# Minibinder variants against NusB

The target is transcription antitermination protein NusB from Stenotrophomonas maltophilia.

Target sequence: MNKNTQGKPSGKPVRRDGVDPVLRSRARRRAVQAIYAWQISGGNAQSLIAQFAHEQAREIADLAYFEALMHGVLDNRRDIDEALGPYLDRGIEEVDAIERAVLRLAGYELRYRLDVPYRVVINEAIESAKRFGSEHGHTYVNGVLDRAAVELRKVESGH

Starting binder and first baseline: EEERERKRREIKAKVEAVAREWEAAGRSNNDEIIEKLSALFDELYALGITVIEPVFQYLREQGNVKDAIRLLALFSDDE

The two are predicted to dock like this:
């Protein structure tokens, strides 16, 4: 299972499917947790995704979006890290593991989920950083993503 | 449900207390702290939060108290 707000359509549908932002926020929250666990364990990513999906489907709420986020981040990690790199003040692996997970998830959405407004992506990332991260981590996350969005979302951000 | 959320909040508070204990000891009592964290992991496991078991065991084997604390705090968060 991978990214999908709908089944296997030929094109990405408009969010006319009644996407519930609360359910997507819950899916993002679990995705941050899963990415964090993957980053610190060195373990098998596919097994971790499957375990989350099986065990926590209710808590995830929007399972399809959770799976799209997870596969999107893991399948595109190098490109995401590269896209974020110019805006980090240190190497991505030197960023605290919680903020790193948040940034990778948001980087995926900025780069690949053009159907999600970039301000929604950034606000959700800040909320995740506030919930899970260090006292000042959300400020760092905000600064990185604001600058990354200038390049990744040129038309939407007016650049 | 409401009861599971309450139990998760209680576990999170216990994890935070263990973290303060570890810090108060100057981070010198890792084995004792790991035992307490293992008991808290067992409480999460009993609630059905079993996905982190391989990660927790890895961190325990490494003696990585800091990340074990963070892992348990993260996965005891509701919603």
């Amino acid at each position: 299972m991978n990214k999908n707000t709908q089944g296997k359509p030929s094109g990405k549908p408009v969010r006319r499917d009644g996407v519930d932002p609360v359910l997507r926020s819950r899916a993002r929250r679990r995705a941050v947790q899963a990415i964090y666990a993957w980053q610190i364990s060195g373990g098998n990513a596919q097994s971790l995704i499957a375990q989350f999906a099986h065990e926590q489907a209710r808590e995830i709420a929007d399972l399809a979006y959770f799976e799209a986020l997870m596969h999107g981040v893991l399948d595109n990690r190098r490109d995401i890290d590269e896209a974020l790199g110019p805006y980090l003040d240190r190497g991505i692996e030197e960023v605290d593991a919680i903020e790193r997970a948040v940034l990778r998830l948001a980087g995926y959405e900025l780069r690949y989920r053009l159907d999600v407004p970039y301000r929604v992506v950034i606000n959700e990332a800040i909320e995740s950083a506030k919930r899970f991260g260090s006292e000042h981590g959300h400020t760092y996350v905000n600064g990185v993503l604001d600058r990354a969005a200038v390049e990744l979302r040129k038309v939407e951000s007016g650049h | 449900e409401e009861e599971r959320e309450r139990k998760r909040r209680e576990i999170k508070a216990k994890v935070e207390a263990v973290a303060r204990e570890w810090e108060a000891a100057g981070r010198s009592n890792n084995d004792e702290i790991i035992e307490k964290l293992s008991a808290l992991f067992d409480e999460l496991y009993a609630l059905g939060i079993t996905v982190i078991e391989p990660v927790f065991q890895y961190l325990r084997e490494q003696g990585n108290v800091k990340d074990a604390i963070r892992l348990l705090a993260l996965f005891s968060d509701d919603e």

All structures and binding effects here are computed, not measured.

## 1. R70H, L74Y, F75T

Binder R70 forms a salt bridge with target D96, L74 lies against target Q33, Y36, I98 and F132, and F75 meets target Q33 and F52. Computed binding holds level, so the baseline stays. H70 trades the salt bridge for a hydrogen bond to the target's F132 backbone, while Y74 and T75 bond to target S128 and Q33, respectively. Gains and losses may cancel.

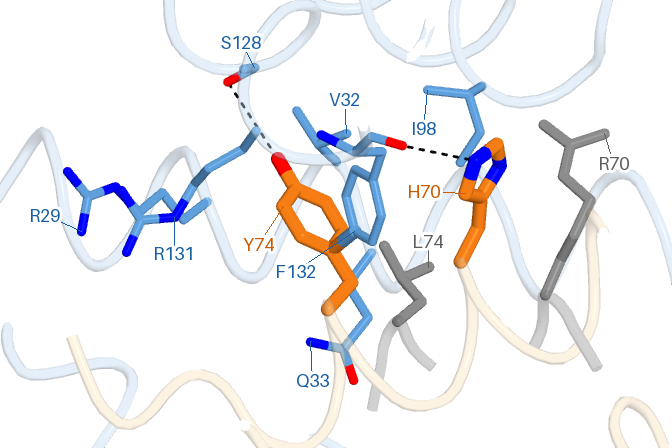
L74Y and R70H near target Q33, S128 and F132, with old side chains gray, new ones orange and target residues blue. In every panel, a dashed line is a polar contact in that particular model; only those that persist from model to model count as bonds in the text.

## 2. R27G, D67E, L74M

Binder R27 has no lasting target contact, D67 hydrogen-bonds to target Y36, and L74 sits among target Q33, Y36, I98 and F132. The variant is a predicted gain and becomes the baseline. E67 and M74 keep the same partners, and G27 has none. Flexible methionine may fit this largely hydrophobic patch better, but no mutation is isolated.

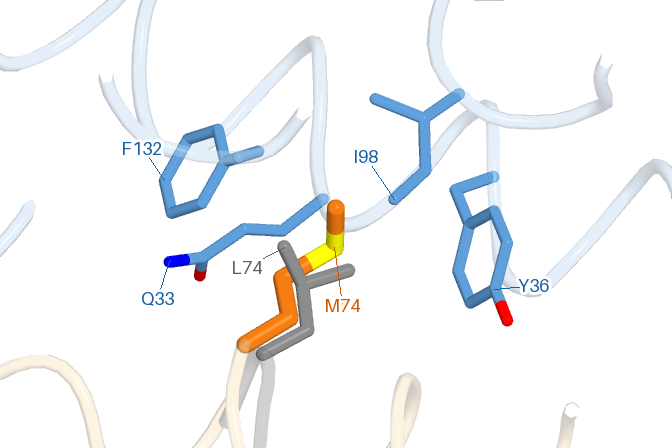
L74M among target Q33, Y36, I98 and F132.

## 3. M74S

Binder M74 covers target Q33, Y36, I98 and F132. Computed binding drops sharply with serine, which is not kept. S74 hydrogen-bonds to Q33 and still touches F132 but loses Y36 and I98, suggesting that the patch needs a larger, less polar side chain.

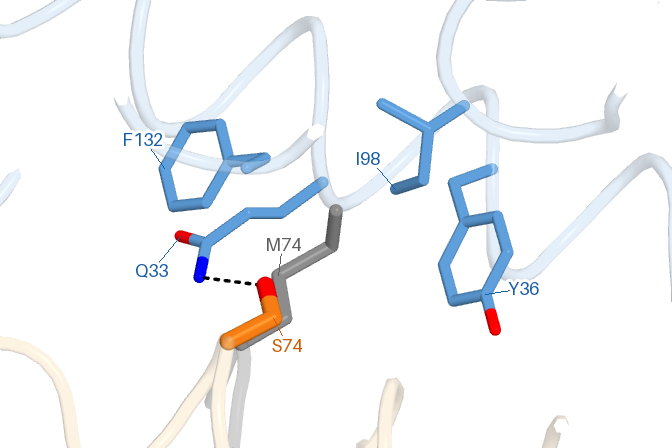
M74S beside target Q33, Y36, I98 and F132.

## 4. I49K, E67W, D77S

Binder I49 grazes target E55 and Q56, E67 bonds to target Y36, and D77 pairs with target R131 and touches F132. The predicted loss is large, and the baseline stands. K49 pairs with target E59 but approaches the positive R30, W67 spreads over target Y36, I40, D96 and A97, and S77 loses the salt bridge. Any of the three could contribute.

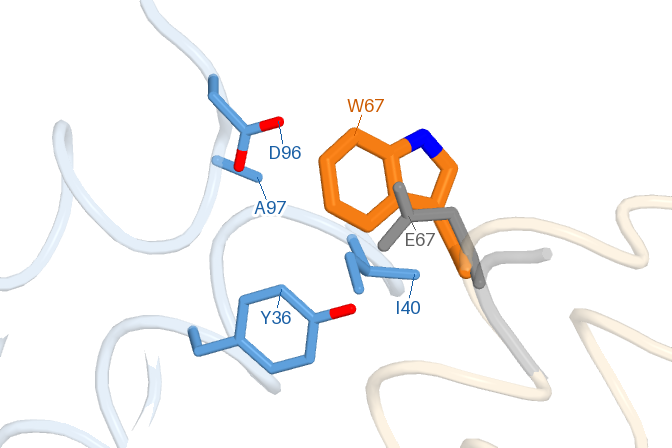
E67W with target Y36, I40, D96 and A97.

## 5. V51N

Binder loop residue V51 rests on target Q51 and F52, and its backbone bonds to target E55. Asparagine is predicted to weaken binding and is dropped. N51 keeps those contacts and adds a bond to target Q56. The cost may lie elsewhere, as binder T50, V55 and L71 lose contacts.

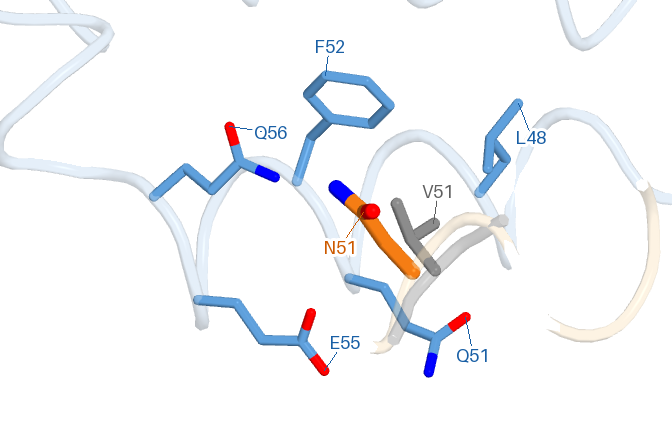
V51N near target Q51, F52, E55 and Q56.

## 6. G48K

Binder G48, in the same loop, only brushes target E55. Predicted binding is essentially unchanged, and glycine stays. K48 hardly reaches E55 either, which probably explains why its charge adds little.

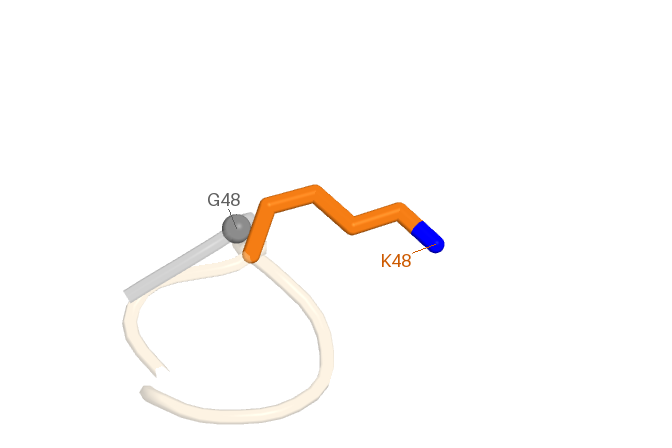
G48K, with no target residue close enough to show.

## 7. G48H, V51K, L71V

Binder G48 skims target E55, V51 lies on target Q51 and F52, and L71 touches target Y36. This variant is expected to be a weaker binder and is set aside. H48 stays peripheral, K51 bonds to target Q56, and V71 retains Y36. Binder M74 loses target I98, a possible cost that cannot be assigned to one mutation.

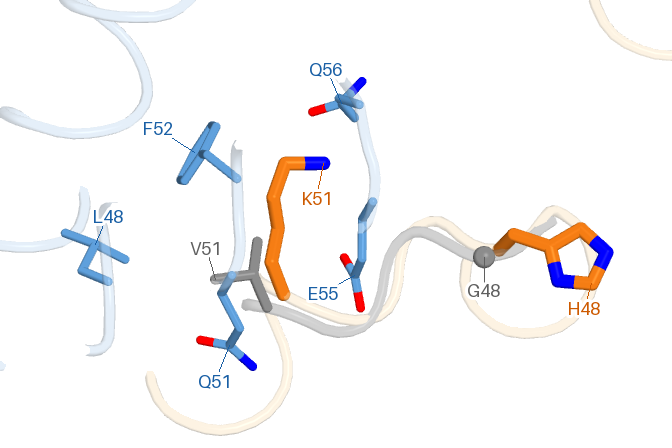
V51K and G48H near target Q51, F52, E55 and Q56.

## 8. E67W, F75T

On the binder's fourth helix, E67 hydrogen-bonds to target Y36, and F75 contacts target Q33, A37 and F52. Computed binding goes down, leaving the baseline in place. W67 lies over target Y36, I40, D96 and A97, while T75 bonds to Q33. Binder R70 loses its bridge to D96, so tryptophan may disturb its neighbours, though it is not tested alone.

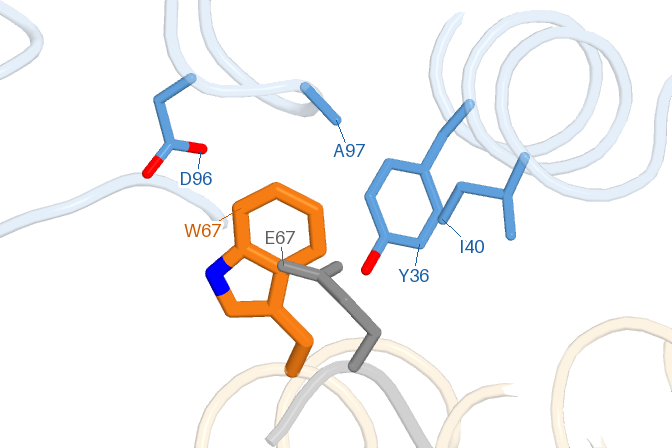
E67W beside target Y36, I40, D96 and A97.

## 9. F75D, E79K

Binder F75 sits against target Q33, A37 and F52, and terminal E79 contacts target R29, R30 and R131. By the model, the variant is about as likely to bind, so neither mutation is kept. The D75 backbone bonds to R30, and K79 bonds to the target backbone at K130, R131 and G133. These bonds may offset the lost aromatic packing.

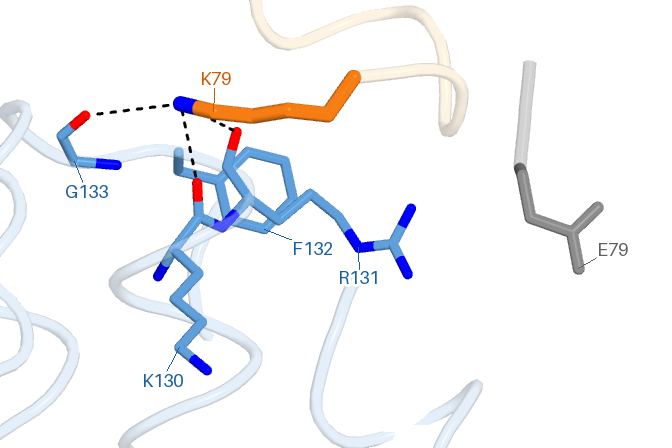
E79K near target K130, R131 and G133, with the old binder overlaid on the new pose.

## 10. V51S, Y58F

Binder V51 touches target Q51 and F52 and bonds through its backbone to E55, while Y58 leans on target I40. The pair is predicted to strengthen binding and joins the baseline. F58 keeps I40, and S51 adds a side-chain hydrogen bond to E55. A small hydroxyl seems well suited to that carboxylate.

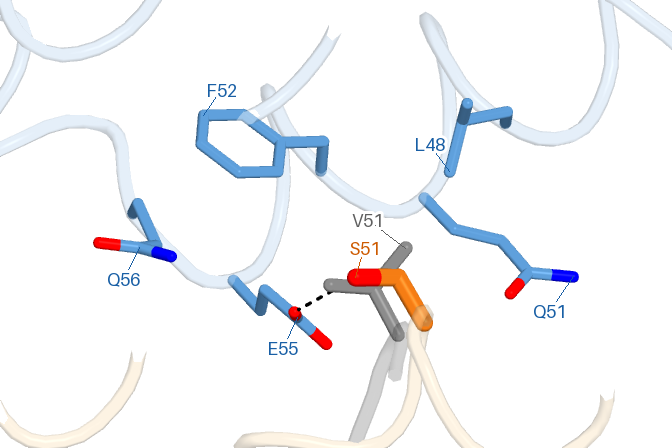
V51S with target Q51, F52 and E55.

## 11. V55Y, K66N, D77P

Binder V55 nestles against target A37, I40 and S41, K66 grazes target D96, and D77 forms salt bridges with target R30 and R131. The result is a predicted loss, and nothing carries forward. Y55 extends to target W38, G42 and L48, while N66 and P77 make no lasting contact. Tyrosine's bulk or proline's rigid backbone could be responsible.

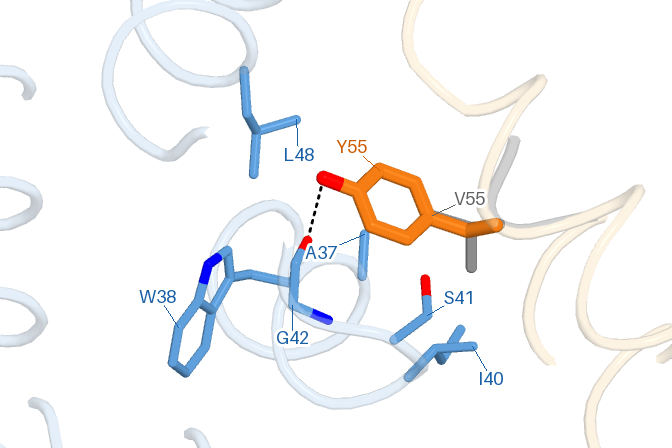
V55Y among target A37, W38, I40, G42 and L48.

## 12. T50Y, M74W

Binder T50 hydrogen-bonds to target E55 through both backbone and side chain, and M74 occupies the patch around target Y36, I98 and F132. A much weaker binder is expected, so the baseline holds. Y50 loses both bonds, and W74 keeps the patch but loses its backbone bond to target Q33. The large rings may push these hydrogen-bonding groups apart.

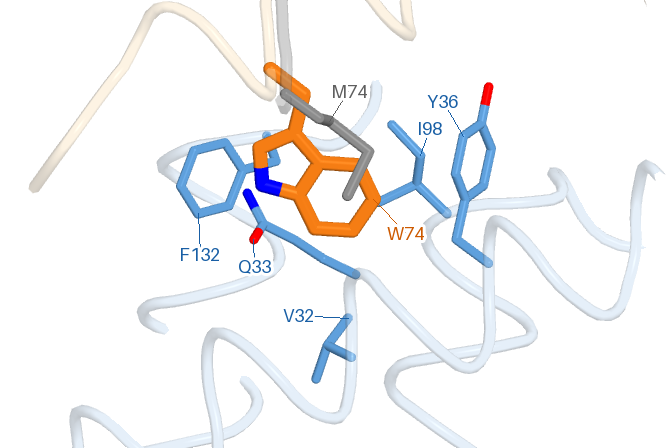
M74W among target V32, Q33, Y36, I98 and F132.

## 13. F58K

F58, on the binder's third helix, rests against target I40. Computed binding goes up, and K58 enters the baseline. It hydrogen-bonds to the target backbone at I40 and S41, whose carbonyl oxygens probably suit an amine better than a nonpolar ring.

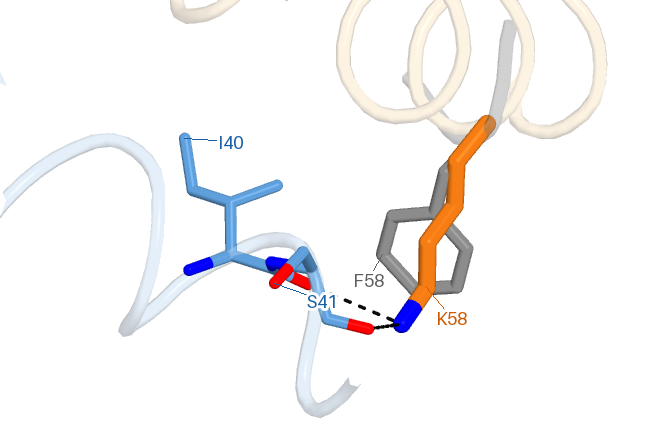
F58K beside target I40 and S41.

## 14. S51V

Binder S51 touches target Q51 and F52 and bonds twice to E55. Restoring valine gives a slight predicted loss, so serine stays. V51 keeps the packing and backbone bond but has no hydroxyl, suggesting a modest benefit from serine's extra bond.

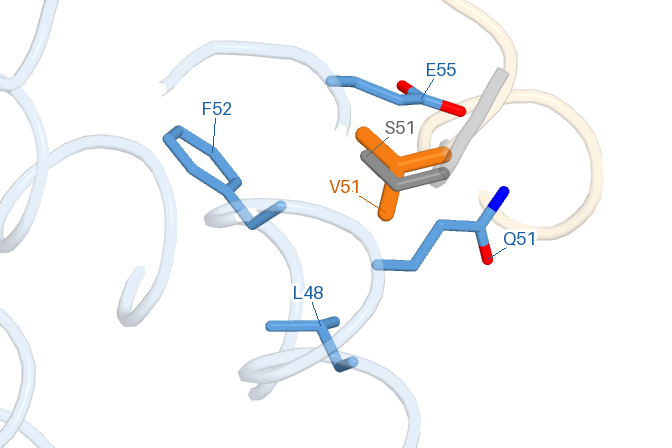
S51V near target Q51, F52 and E55.

## 15. L59Y, D77W

Binder L59 contacts target I40, while D77 pairs with target R30 and R131. The variant is slightly more likely to bind, by the model, and becomes the baseline. Y59 keeps I40 and adds packing and a hydrogen bond with target Y36. W77 only skims target E59, but binder D78 now pairs with target R29 and R30, perhaps compensating for the lost aspartate.

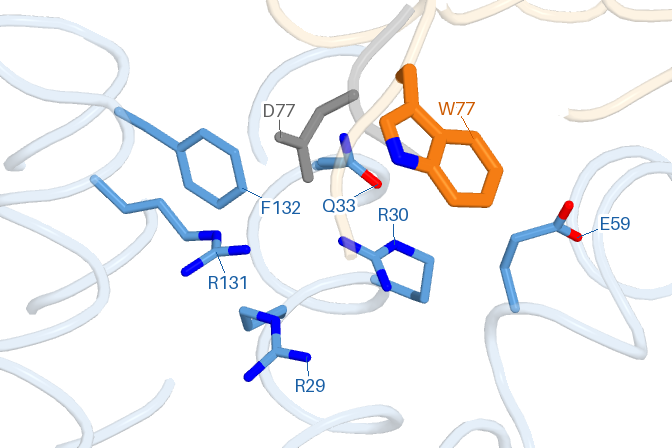
D77W with target R29, R30, E59 and R131.

## 16. E79D

Binder E79 bonds through its backbone to target R29. Computed binding scarcely moves, and glutamate is retained. D79 bonds to target R131 instead, again through its backbone, so side-chain length probably matters little here.

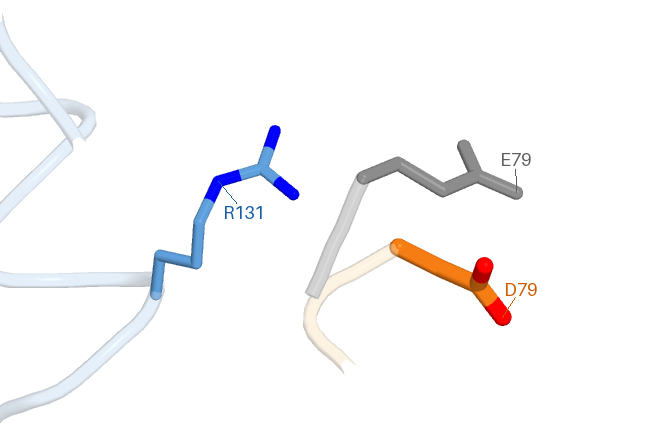
E79D near target R131, with the old binder overlaid on the new pose.

## 17. W77D, E79D

Binder W77 has marginal contact with target E59, and the E79 backbone bonds to target R29. The mutations are predicted to weaken binding and are not adopted. D77 forms a salt bridge with target R131, and D79 with target R26 and R29, which does not explain the loss. Since E79D alone is neutral, W77D is the likelier cause, possibly through packing lost at binder V55 and F75.

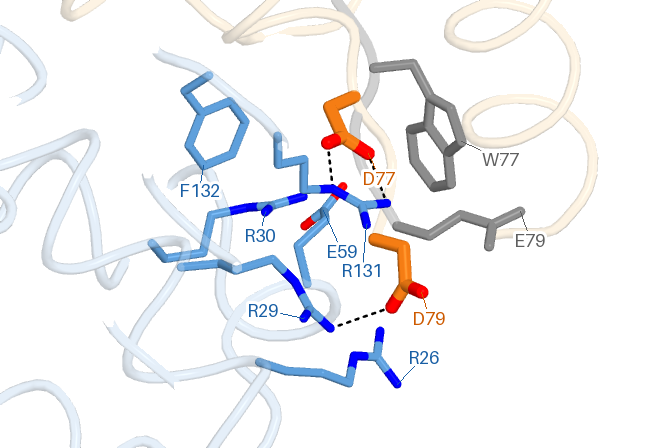
E79D and W77D near target R26, R29, R30 and R131.

## Overall best design

Variant 15 ranks highest and is expected to be a far stronger binder than the start. It carries R27G, V51S, Y58K, L59Y, D67E, L74M and D77W.

Final sequence: EEERERKRREIKAKVEAVAREWEAAGGSNNDEIIEKLSALFDELYALGITSIEPVFQKYREQGNVKEAIRLLAMFSWDE

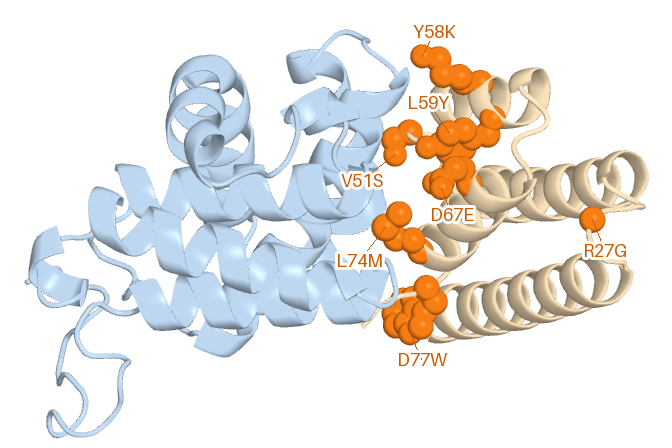
The final complex, with the target pale blue, the binder pale orange and side chains that differ from the start as orange spheres.

## What NusB wants from a binder

The predictions favor a medium-sized hydrophobic side chain such as methionine at binder position 74, against target Y36, I98 and F132. They favor small hydroxyl residues at 50 and 51 to bond with target E55, and lysine at 58 to reach the target's I40 backbone. With less direct support, they also favor binder V55 and Y59 against target I40, R70 opposite target D96, and an acidic tail residue such as D78 near target R29, R30 and R131.

The clearest substitutions to avoid are serine at binder position 74 and asparagine at 51. Tryptophan at 67 or 74, tyrosine at 50 or 55, lysine at 51 and proline at 77 also accompany predicted losses, though only in combined variants. Extra salt bridges at the binder's ends do not by themselves ensure a predicted gain.